Designing a minibinder against the chemoreceptor glutamine deamidase CheD

The surface covered by this binder is a stretch of beta strands and neighbouring loops on CheD, a probable chemoreceptor glutamine deamidase from Paremcibacter congregatus. It offers exposed backbone groups, aromatic and aliphatic side chains, and scattered charges. The binder was a helical protein of 90 residues. All structures and effects on binding described here were computed with a model, and none was measured.

Target sequence: MRGLVSERTHNVMEKRPGLKDRRRRIEAVEAKVGSTYFNQHFNATVHQVNQGGYCVLVQSEDMIMTTLGSCISVCVYDPLIRVGGMNHFLLPENKGAETKNDFSMRYGNNAMEYLINDILRCGGQRERLVLKAFGAGNVLKIKADIGAKNIEFLHQYVKAENLYLETCDLGGNYPRRVAFCPSTGKVFVRILRRTSDLNIVAQETKFRNRIEQETLGGEVELF

Starting binder sequence: MTEEQRRLLEMMERVIADLRAQVRRYEGPGNKELERILDRAEEEVRAGPLGLFRAILLVMELFDKVEMVDAEIIRQFKEAYRLFKRLYLD

Structure prediction before any mutation:
Amino acid sequence: MRGLVSERTHNVMEKRPGLKDRRRRIEAVEAKVGSTYFNQHFNATVHQVNQGGYCVLVQSEDMIMTTLGSCISVCVYDPLIRVGGMNHFLLPENKGAETKNDFSMRYGNNAMEYLINDILRCGGQRERLVLKAFGAGNVLKIKADIGAKNIEFLHQYVKAENLYLETCDLGGNYPRRVAFCPSTGKVFVRILRRTSDLNIVAQETKFRNRIEQETLGGEVELF
Amino acid sequence: MTEEQRRLLEMMERVIADLRAQVRRYEGPGNKELERILDRAEEEVRAGPLGLFRAILLVMELFDKVEMVDAEIIRQFKEAYRLFKRLYLD
Repeated sequence: MRGLVSERTHNVMEKRPGLKDRRRRIEAVEAKVGSTYFNQHFNATVHQVNQGGYCVLVQSEDMIMTTLGSCISVCVYDPLIRVGGMNHFLLPENKGAETKNDFSMRYGNNAMEYLINDILRCGGQRERLVLKAFGAGNVLKIKADIGAKNIEFLHQYVKAENLYLETCDLGGNYPRRVAFCPSTGKVFVRILRRTSDLNIVAQETKFRNRIEQETLGGEVELF
Repeated sequence: MTEEQRRLLEMMERVIADLRAQVRRYEGPGNKELERILDRAEEEVRAGPLGLFRAILLVMELFDKVEMVDAEIIRQFKEAYRLFKRLYLD
């Protein structure tokens, strides 16, 4: 699959009638190209984003979709002018790890800055941006805490840049499919497996034992 | 009923209502299987603490069967489940 589609609003004629329904072409960054297809569930065109890519949409009812294991996706939008986008990245490991310029952090900063800067170039304003973040699952069950590094990076970046992270759904032991509509700010998630952190069978047994004590009418205090 | 228990019921009722609206919008208003699960969850949420736990399990089943779930519904459900565990499971 190929990487990235961006769309922008041109501001030369602010408040001119008719511009709100137009899509403006944005020259694609040739590093990544994603697929675009019609999704019948949402009744909408979907732009796929792959690892290392991002997509920005301007006043569009289209959606951006990605599938995440240990990678993270950050959805960013300006709700006033309805411009936004989504990236998909995974922090690489540092090699030669004693440099002051942490390669992993530079990669993460770039993934965020490419997305945010394109939104700003399309007329978005930094103080209005709303962020939502998804993914970072421990789906490979390896000793490297790859998802945890992504989560830590994100929180540090958001704090350092004074950005508003409104919501997140990070971690767990499962992959996610994520769909984002920048014009509404809505994000939809498919959890691709049940999370083992819920441990449904054990919790159900524990709860039933407590309730059965109460139901039997003794002086047992359950809560 | 304590205030926290009342709050939990309200949270779960909101999750079920929002999920029903999403199902009708994106899965079709005639999806009888999903509607039946929603009907059962709504019924169970008010049937005491054991019923409430069954409603939680039914919402999780809906998450597995629905194509995709609004992230806000998931967030609300996770908060409700966290409160449920604190109130009833520790």

In the starting model, the binder's loop from Val66 to Asp70 and the beginning of helix 4 ran along the target strand from Lys186 to Arg190. The binder's Met68 lay among the target's Phe42, Arg177, Val178, Ala179, Phe188, Val189 and Arg190. Helix 1 reached the target's His41, while helices 3 and 4 met a region around its Phe207. Each step altered the incumbent, the best design up to that point, and was compared with it. All changes were made in the binder.

The first step was Pro29Glu, at a loop position with no steady target contact. Predicted affinity was essentially unchanged, and the starting design remained the incumbent. The glutamate found no partner either, so this loop appeared to tolerate a flexible, charged residue in place of a rigid one.

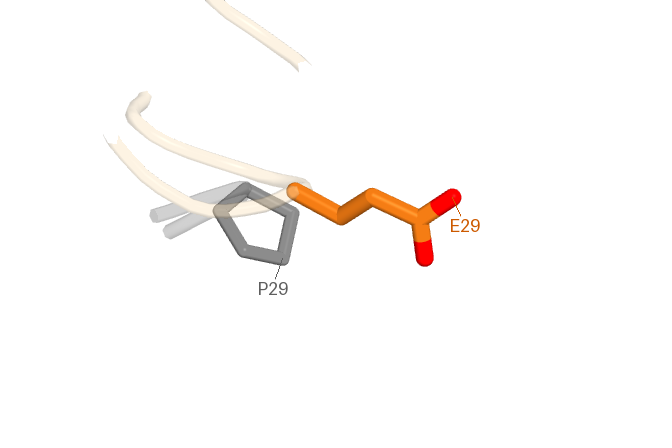
Pro29Glu is shown with no target residue close enough to draw; in the close-ups, old side chains are gray, new ones orange and target residues blue. These views use one predicted model apiece and draw its polar contacts as dashes; the text counts only contacts that most of the models share.

The next step combined Glu67Gln, Val69Asn and Ile74Leu. Glu67 had rested against the target's His41, Val69 had formed a backbone-to-backbone hydrogen bond with its Val189, and Ile74 in helix 4 had packed on that same valine. Predicted affinity fell sharply, and the changes were discarded. The model could not place this variant with confidence, so its contacts were unknown. Asparagine favors an extended strand less than valine does and may have disturbed the backbone pairing, but its effect could not be separated from the other two.

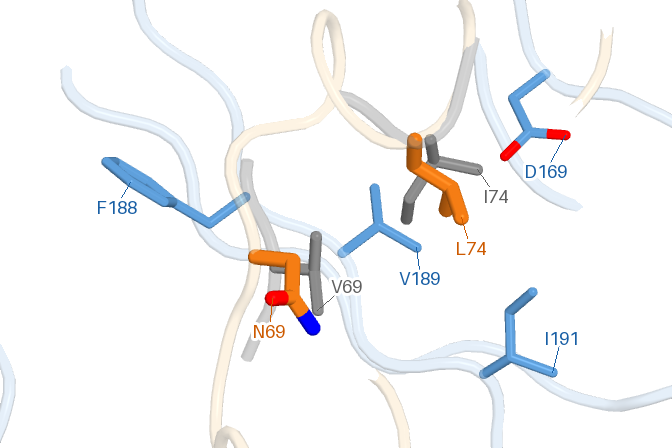
Val69Asn and Ile74Leu are shown with the target's Asp169, Phe188, Val189 and Ile191.

Gln22Lys, Asp70Ser and Ile74Thr were then made together. Gln22 in helix 1 had only grazed the target's Phe188. Asp70 had packed on that ring and formed a salt bridge with the target's Lys186, while Ile74 had covered its Val189. The variant was predicted to bind far worse and was dropped. No reliable binding arrangement emerged. Serine cannot form a salt bridge, and threonine offers less nonpolar surface than isoleucine, so either could have contributed.

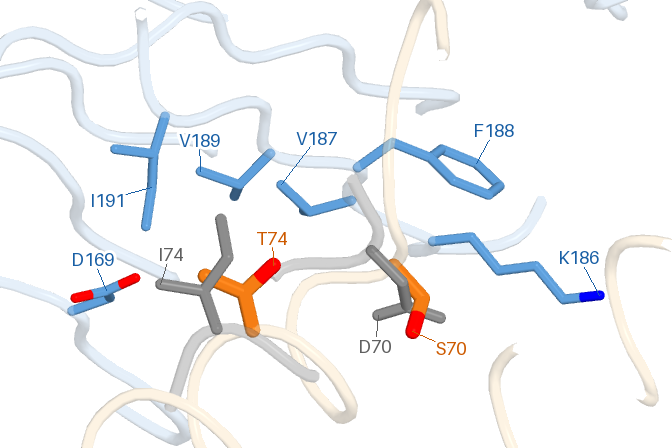
Asp70Ser and Ile74Thr are shown with the target's Asp169, Lys186, Val187, Phe188, Val189 and Ile191.

Arg54Glu reversed the charge of a helix 3 residue that had no persistent contact with the target. Predicted binding was weaker, and arginine was retained. Glu54 made no lasting contact either, leaving the loss without a direct explanation.

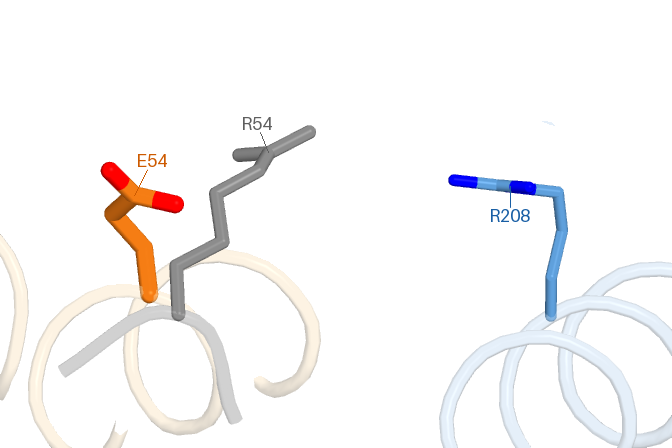
Arg54Glu is shown with the target's Arg208.

In the following step, Pro29Glu was joined by Leu50Glu and Arg75Gln. Pro29 had been clear of the target, Leu50 in helix 3 had packed on the target's Phe207 and Ile211, and Arg75 in helix 4 had just brushed its Thr167. Predicted affinity rose, and the design with all three changes became the incumbent. Glu50 still lay against Phe207 but no longer against Ile211, Gln75 kept the faint touch on Thr167, and Glu29 remained free. Since Pro29Glu alone had been neutral, the benefit probably involved one or both of the others. A more negative binder might suit the target's many nearby arginines, although none of the new residues formed a salt bridge with them.

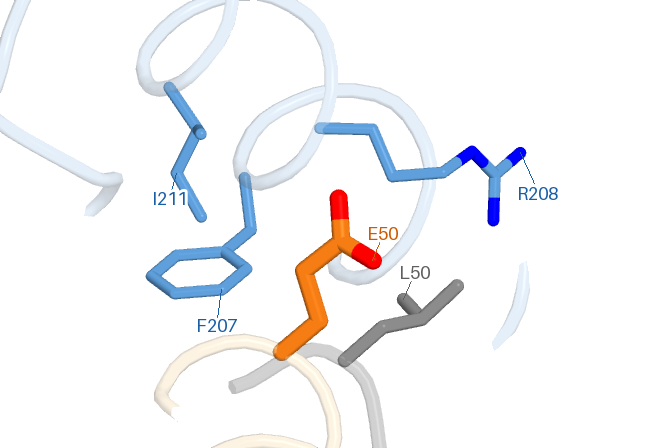
Leu50Glu is shown with the target's Phe207, Arg208 and Ile211.

Pro49Phe placed an aromatic ring in helix 3, where the proline by now made only glancing contact with the target's Phe207. This change was expected to reduce affinity and was not kept. The binder shifted on the target, and Phe49 had no steady contact. Proline often suits the beginning of a helix, so replacing it may have altered the local structure without adding any packing.

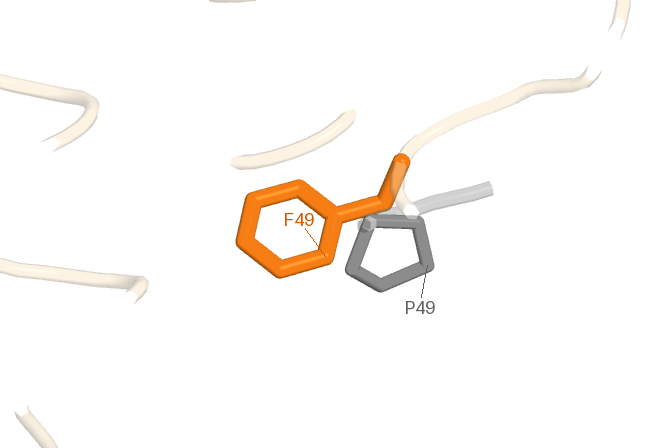
Pro49Phe is shown with no target residue near enough to draw.

Tyr26Pro came next. From helix 1, the tyrosine had packed on the target's His41, Phe42 and Phe188 and made a hydrogen bond involving backbone with His41. Predicted affinity fell, so tyrosine stayed. Pro26 did not engage the target, and the binder also lost the packing of Gln22 on Phe188 and of Glu27 on His41. New contacts appeared, from the binder's Leu52, Met68 and Leu87 to the target's Phe207, His41 and Arg210 respectively, but evidently did not compensate. Proline probably both removed a useful ring from an aromatic cluster and distorted the helix.

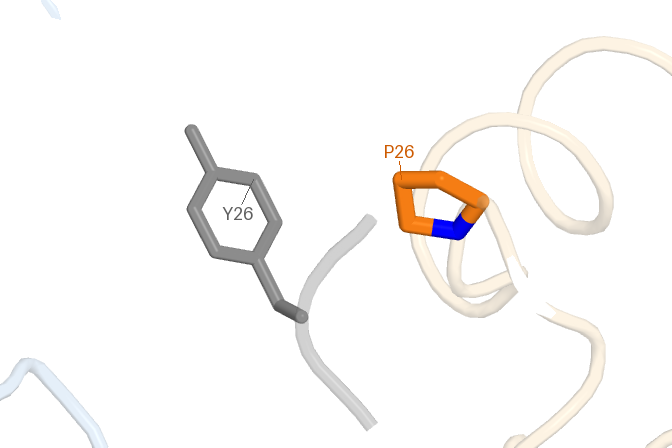
Tyr26Pro is shown with the earlier binder superimposed on the variant's pose and no target residue within drawing range.

Phe84Tyr added a hydroxyl group to a helix 4 ring that had packed on the target's Phe207. The variant was predicted to bind better and replaced the incumbent. Yet Tyr84 made no steady target contact, so no new bond accounted for the gain. The result suggested that packing between this position and Phe207 was dispensable.

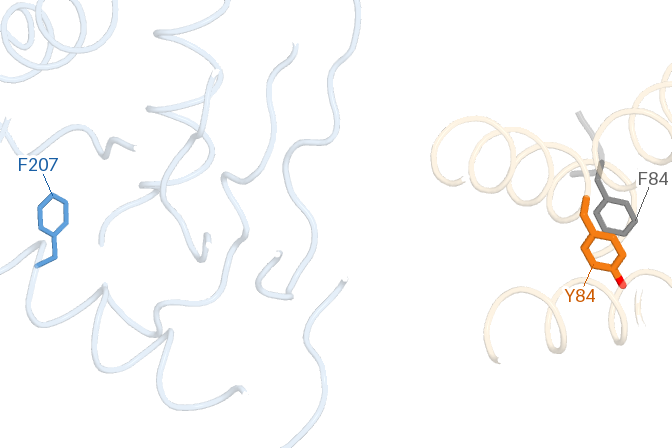
Phe84Tyr is shown with the target's Phe207.

Another step combined Val66Tyr, Ala71Phe and Ile74Met. Val66 had made a backbone hydrogen bond with the target's Arg190. Ala71, at the start of helix 4, had packed on the target's Phe134 and Val187 and paired its backbone with that of Val187, while Ile74 had rested on Val189. Predicted binding was weaker, and the incumbent stood. The hydrogen bonds at positions 66 and 71 survived, Tyr66 reached the target's His41, and Phe71 spread onto its Thr167, Asp169 and Val189. However, Met74 scarcely met Val189, and the binder's Tyr26 lost its hold on His41. The larger side chains may have gained their contacts by displacing better ones.

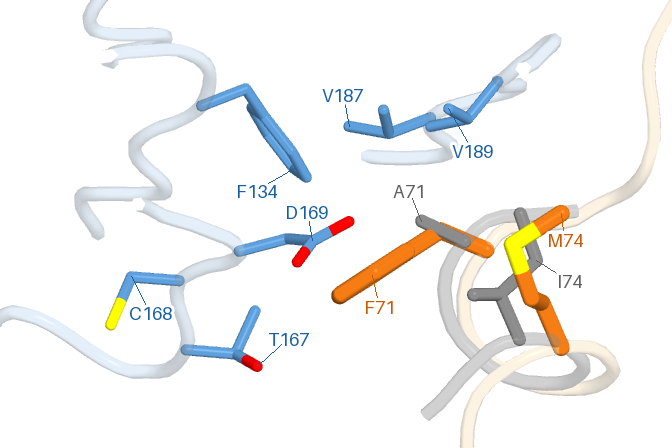
Ala71Phe and Ile74Met are shown with the target's Phe134, Thr167, Cys168, Asp169, Val187 and Val189.

Ala71Arg was tested alone, replacing the methyl group that sat against the target's Phe134 and Val187. Predicted affinity fell steeply, and alanine was retained. The model gave no trustworthy placement for the variant. A long, charged side chain probably could not fit this nonpolar spot while the two backbones stayed close enough to pair.

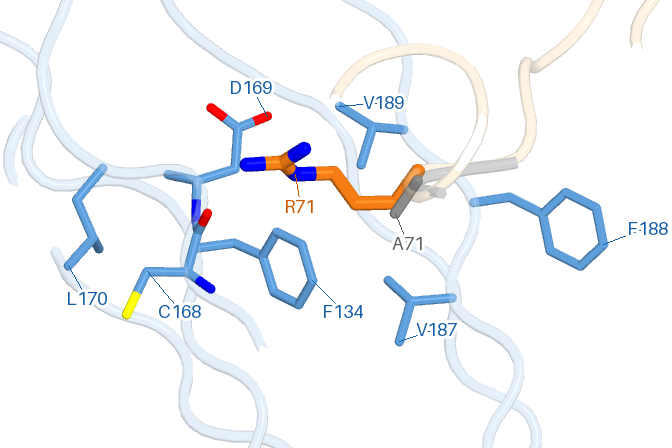
Ala71Arg is superimposed on the earlier design's pose, with the target's Phe134, Cys168, Asp169, Leu170, Val187, Phe188 and Val189.

Three conservative changes followed: Arg54Lys in helix 3, and Tyr81Phe and Lys85Arg in helix 4. None of the old residues had steady target contact in the incumbent, although Tyr81 had hydrogen-bonded to the target's Gln203 in the starting design. The combination was expected to reduce affinity and was set aside. The replacements also stayed clear of the target, so the contacts offered no reason for the decline.

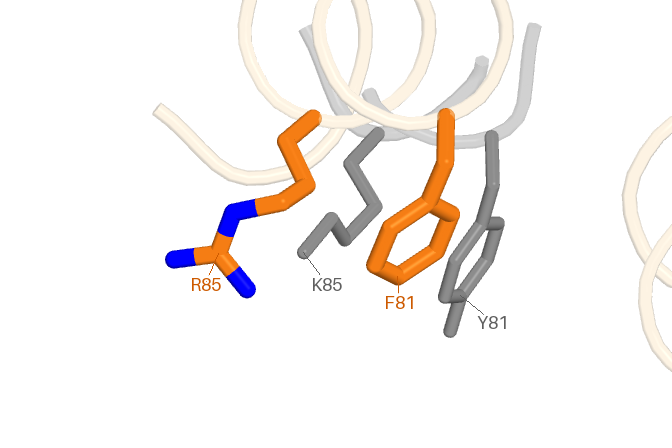
Tyr81Phe and Lys85Arg are shown with no target residue close enough to include.

Glu27Leu, Val69Tyr and Ala71Ile made up the next step. Glu27 in helix 1 had leaned on the target's His41, and Val69 and Ala71 had paired with the backbone of its Val189 and Val187, with the alanine also packing on Phe134 and Val187. This design was predicted to bind much worse and was rejected. Leu27 still met His41, both backbone pairings persisted, and Ile71 additionally touched the target's Asp169 and Val189. But the binder moved, separating its Tyr26 from His41 and its Ile74 from Val189. Added bulk along the paired strand was a plausible cause, though no single change could be blamed.

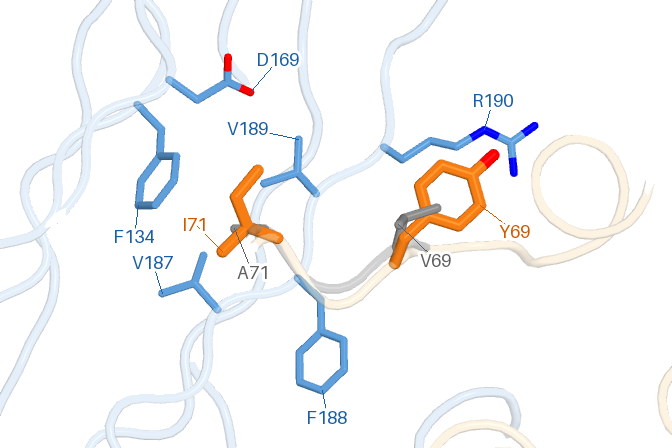
Ala71Ile and Val69Tyr are shown with the target's Phe134, Asp169, Val187, Phe188, Val189 and Arg190.

Lys78Pro altered a helix 4 residue that had formed a salt bridge with the target's Asp169 while lying near the like charge of its Arg176. Predicted binding was far weaker, and lysine stayed. The variant could not be positioned with any certainty. Proline removes the charge and also disrupts a helix, so the loss could not be assigned to the salt bridge alone.

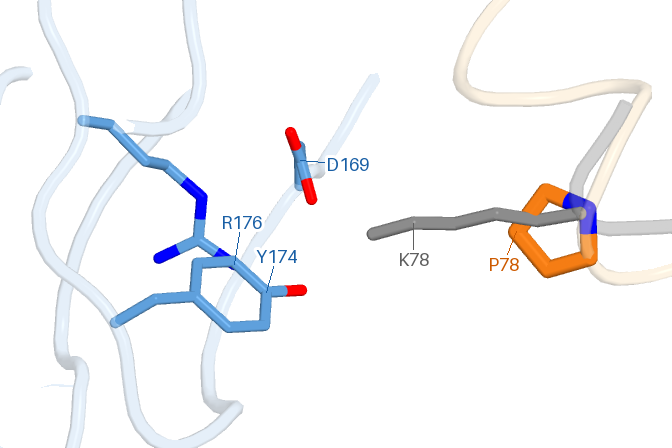
Lys78Pro is shown with the target's Asp169, Tyr174 and Arg176.

Tyr26Ile, Glu27Lys and Ala71Leu were then combined. On the target, Tyr26 had engaged His41, Phe42 and Phe188, Glu27 had touched His41, and Ala71 had sat on Phe134 and Val187. Predicted affinity fell, leaving the incumbent in place. Ile26 kept only the packing on His41, Lys27 had no steady contact, and the binder's Val66 lost its hydrogen bond to the target's Arg190. Leu71 preserved the contacts of alanine. The missing aromatic ring and the extra bulk at position 71 were both possible causes.

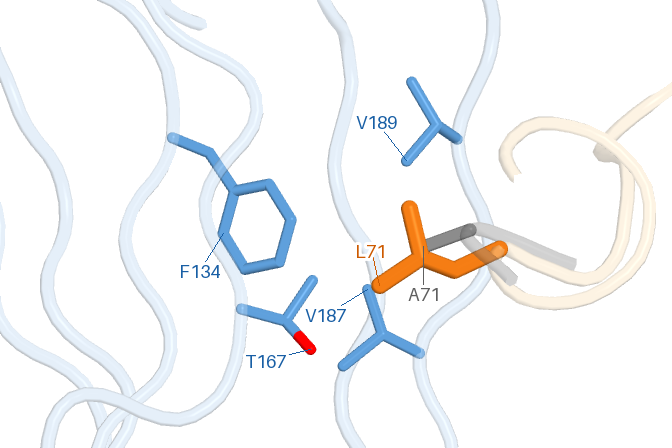
Ala71Leu is shown with the target's Phe134, Thr167, Val187 and Val189.

Glu27Lys was next made by itself, reversing the charge of a residue that packed on the target's His41. Predicted affinity held about level, and the change was not adopted. Lys27 only skimmed the histidine, suggesting that this contact mattered little and that the preceding loss arose mainly at position 26, position 71 or both.

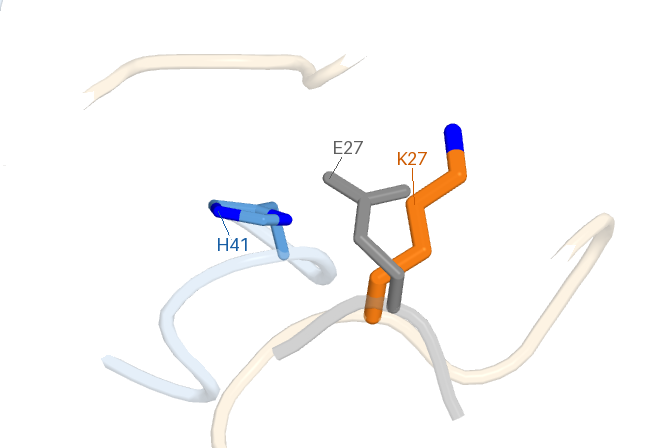
Glu27Lys is shown with the target's His41.

Thr2Ser, Asn31Asp and Val66Ile all involved loop residues. The first two had no regular target contact, while Val66 made its backbone hydrogen bond with the target's Arg190. The variant was predicted to bind about as well as the incumbent, which was kept. Ser2 and Asp31 remained unengaged, and Ile66 preserved the bond, as might be expected of a similar branched residue.

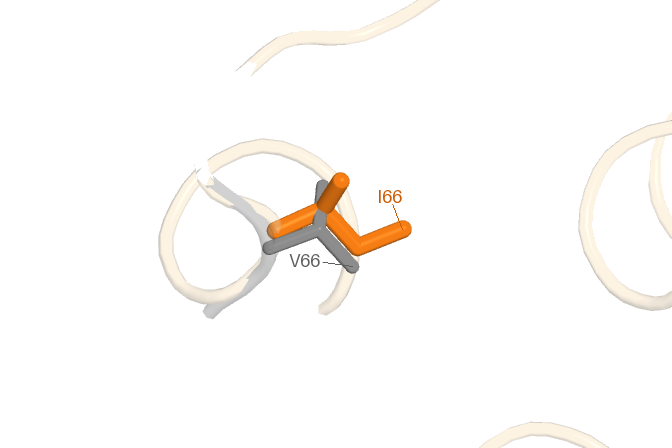
Val66Ile is shown with no target residue near enough to draw.

Ile56Gly removed the side chain of a helix 3 residue with no steady target contact. It was expected to enhance affinity, and this design became the incumbent. Gly56 did not engage the target either, so the contacts did not explain the gain. Glycine usually destabilizes helices, which makes this a result to treat cautiously in other designs.

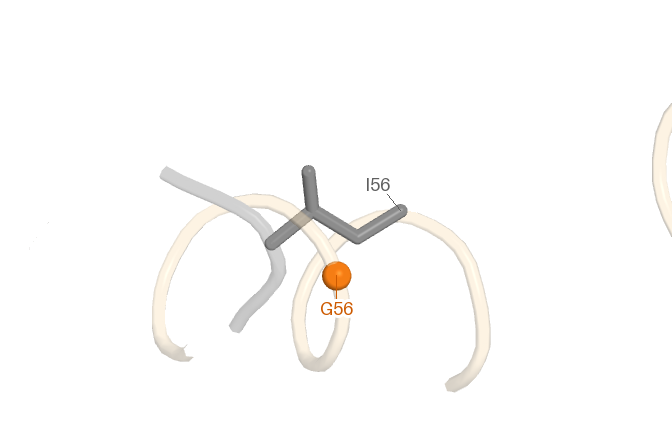
Ile56Gly is shown with no target residue within drawing range.

Ala41Met lengthened a side chain in the binder's helix 2 that had no lasting target contact. Predicted binding was much the same, and alanine stayed. Met41 gained no partner, and the binder's Gln22 lost its packing on the target's Phe188, apparently at little cost.

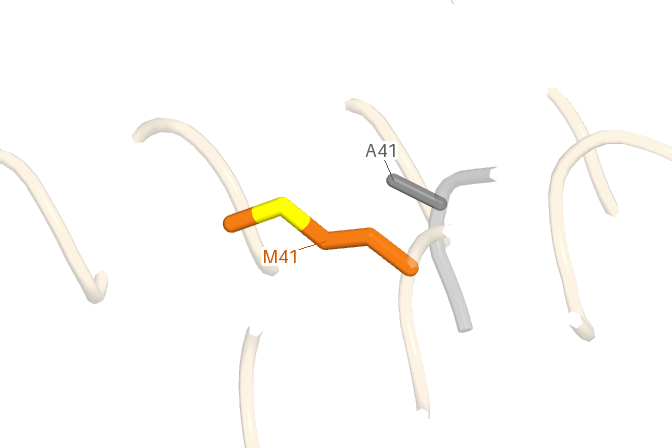
Ala41Met is shown with no target residue close enough to include.

The best design overall carried Pro29Glu, Leu50Glu, Ile56Gly, Arg75Gln and Phe84Tyr, and was predicted to bind far better than the starting design.

Final binder sequence: MTEEQRRLLEMMERVIADLRAQVRRYEGEGNKELERILDRAEEEVRAGPEGLFRAGLLVMELFDKVEMVDAEIIQQFKEAYRLYKRLYLD

Its interface was modelled with confidence. The contacts along the target strand and around His41 remained, and the binder's Asp64 now formed a salt bridge with the target's Arg193. The region around the target's Phe207 was no longer part of the interface, and none of the changed residues made steady target contact, so their benefit was probably indirect.

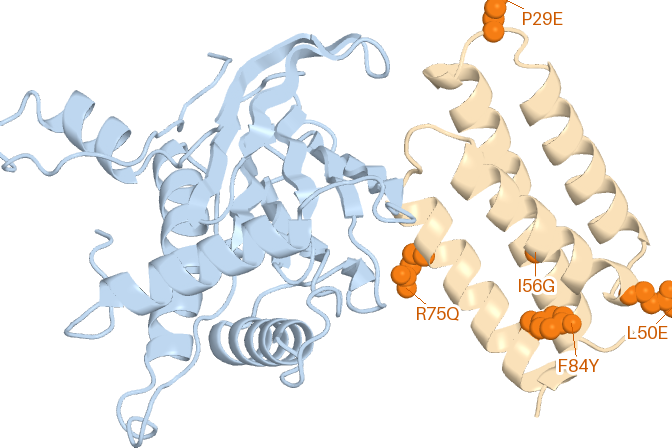
The final complex is shown with the target in pale blue, the binder in pale orange and the side chains that differ from the start as orange spheres.

For this target, the predictions favor a binder that follows the exposed strand closely, with backbone hydrogen bonds from binder positions 69 and 71 to the target's Val189 and Val187, and from positions 64 and 66 to its Arg190. They favor a small alanine at 71 against the target's Phe134 and Val187, valine at 69, isoleucine at 74 over Val189, and an aromatic residue at 26 beside His41, Phe42 and Phe188, although positions 69 and 74 were only varied in combinations. The binder's Met68 filled a broad site throughout but was never changed. The favored design also set its Asp64, Asp70 and Lys78 opposite the target's Arg193, Lys186 and Asp169. The predictions argue against bulk or charge at 71, proline at 26 or 78, and probably the replacement of Pro49 or Arg54. They give little reason to pursue packing on the target's Phe207, or extra contacts that crowd the paired strand.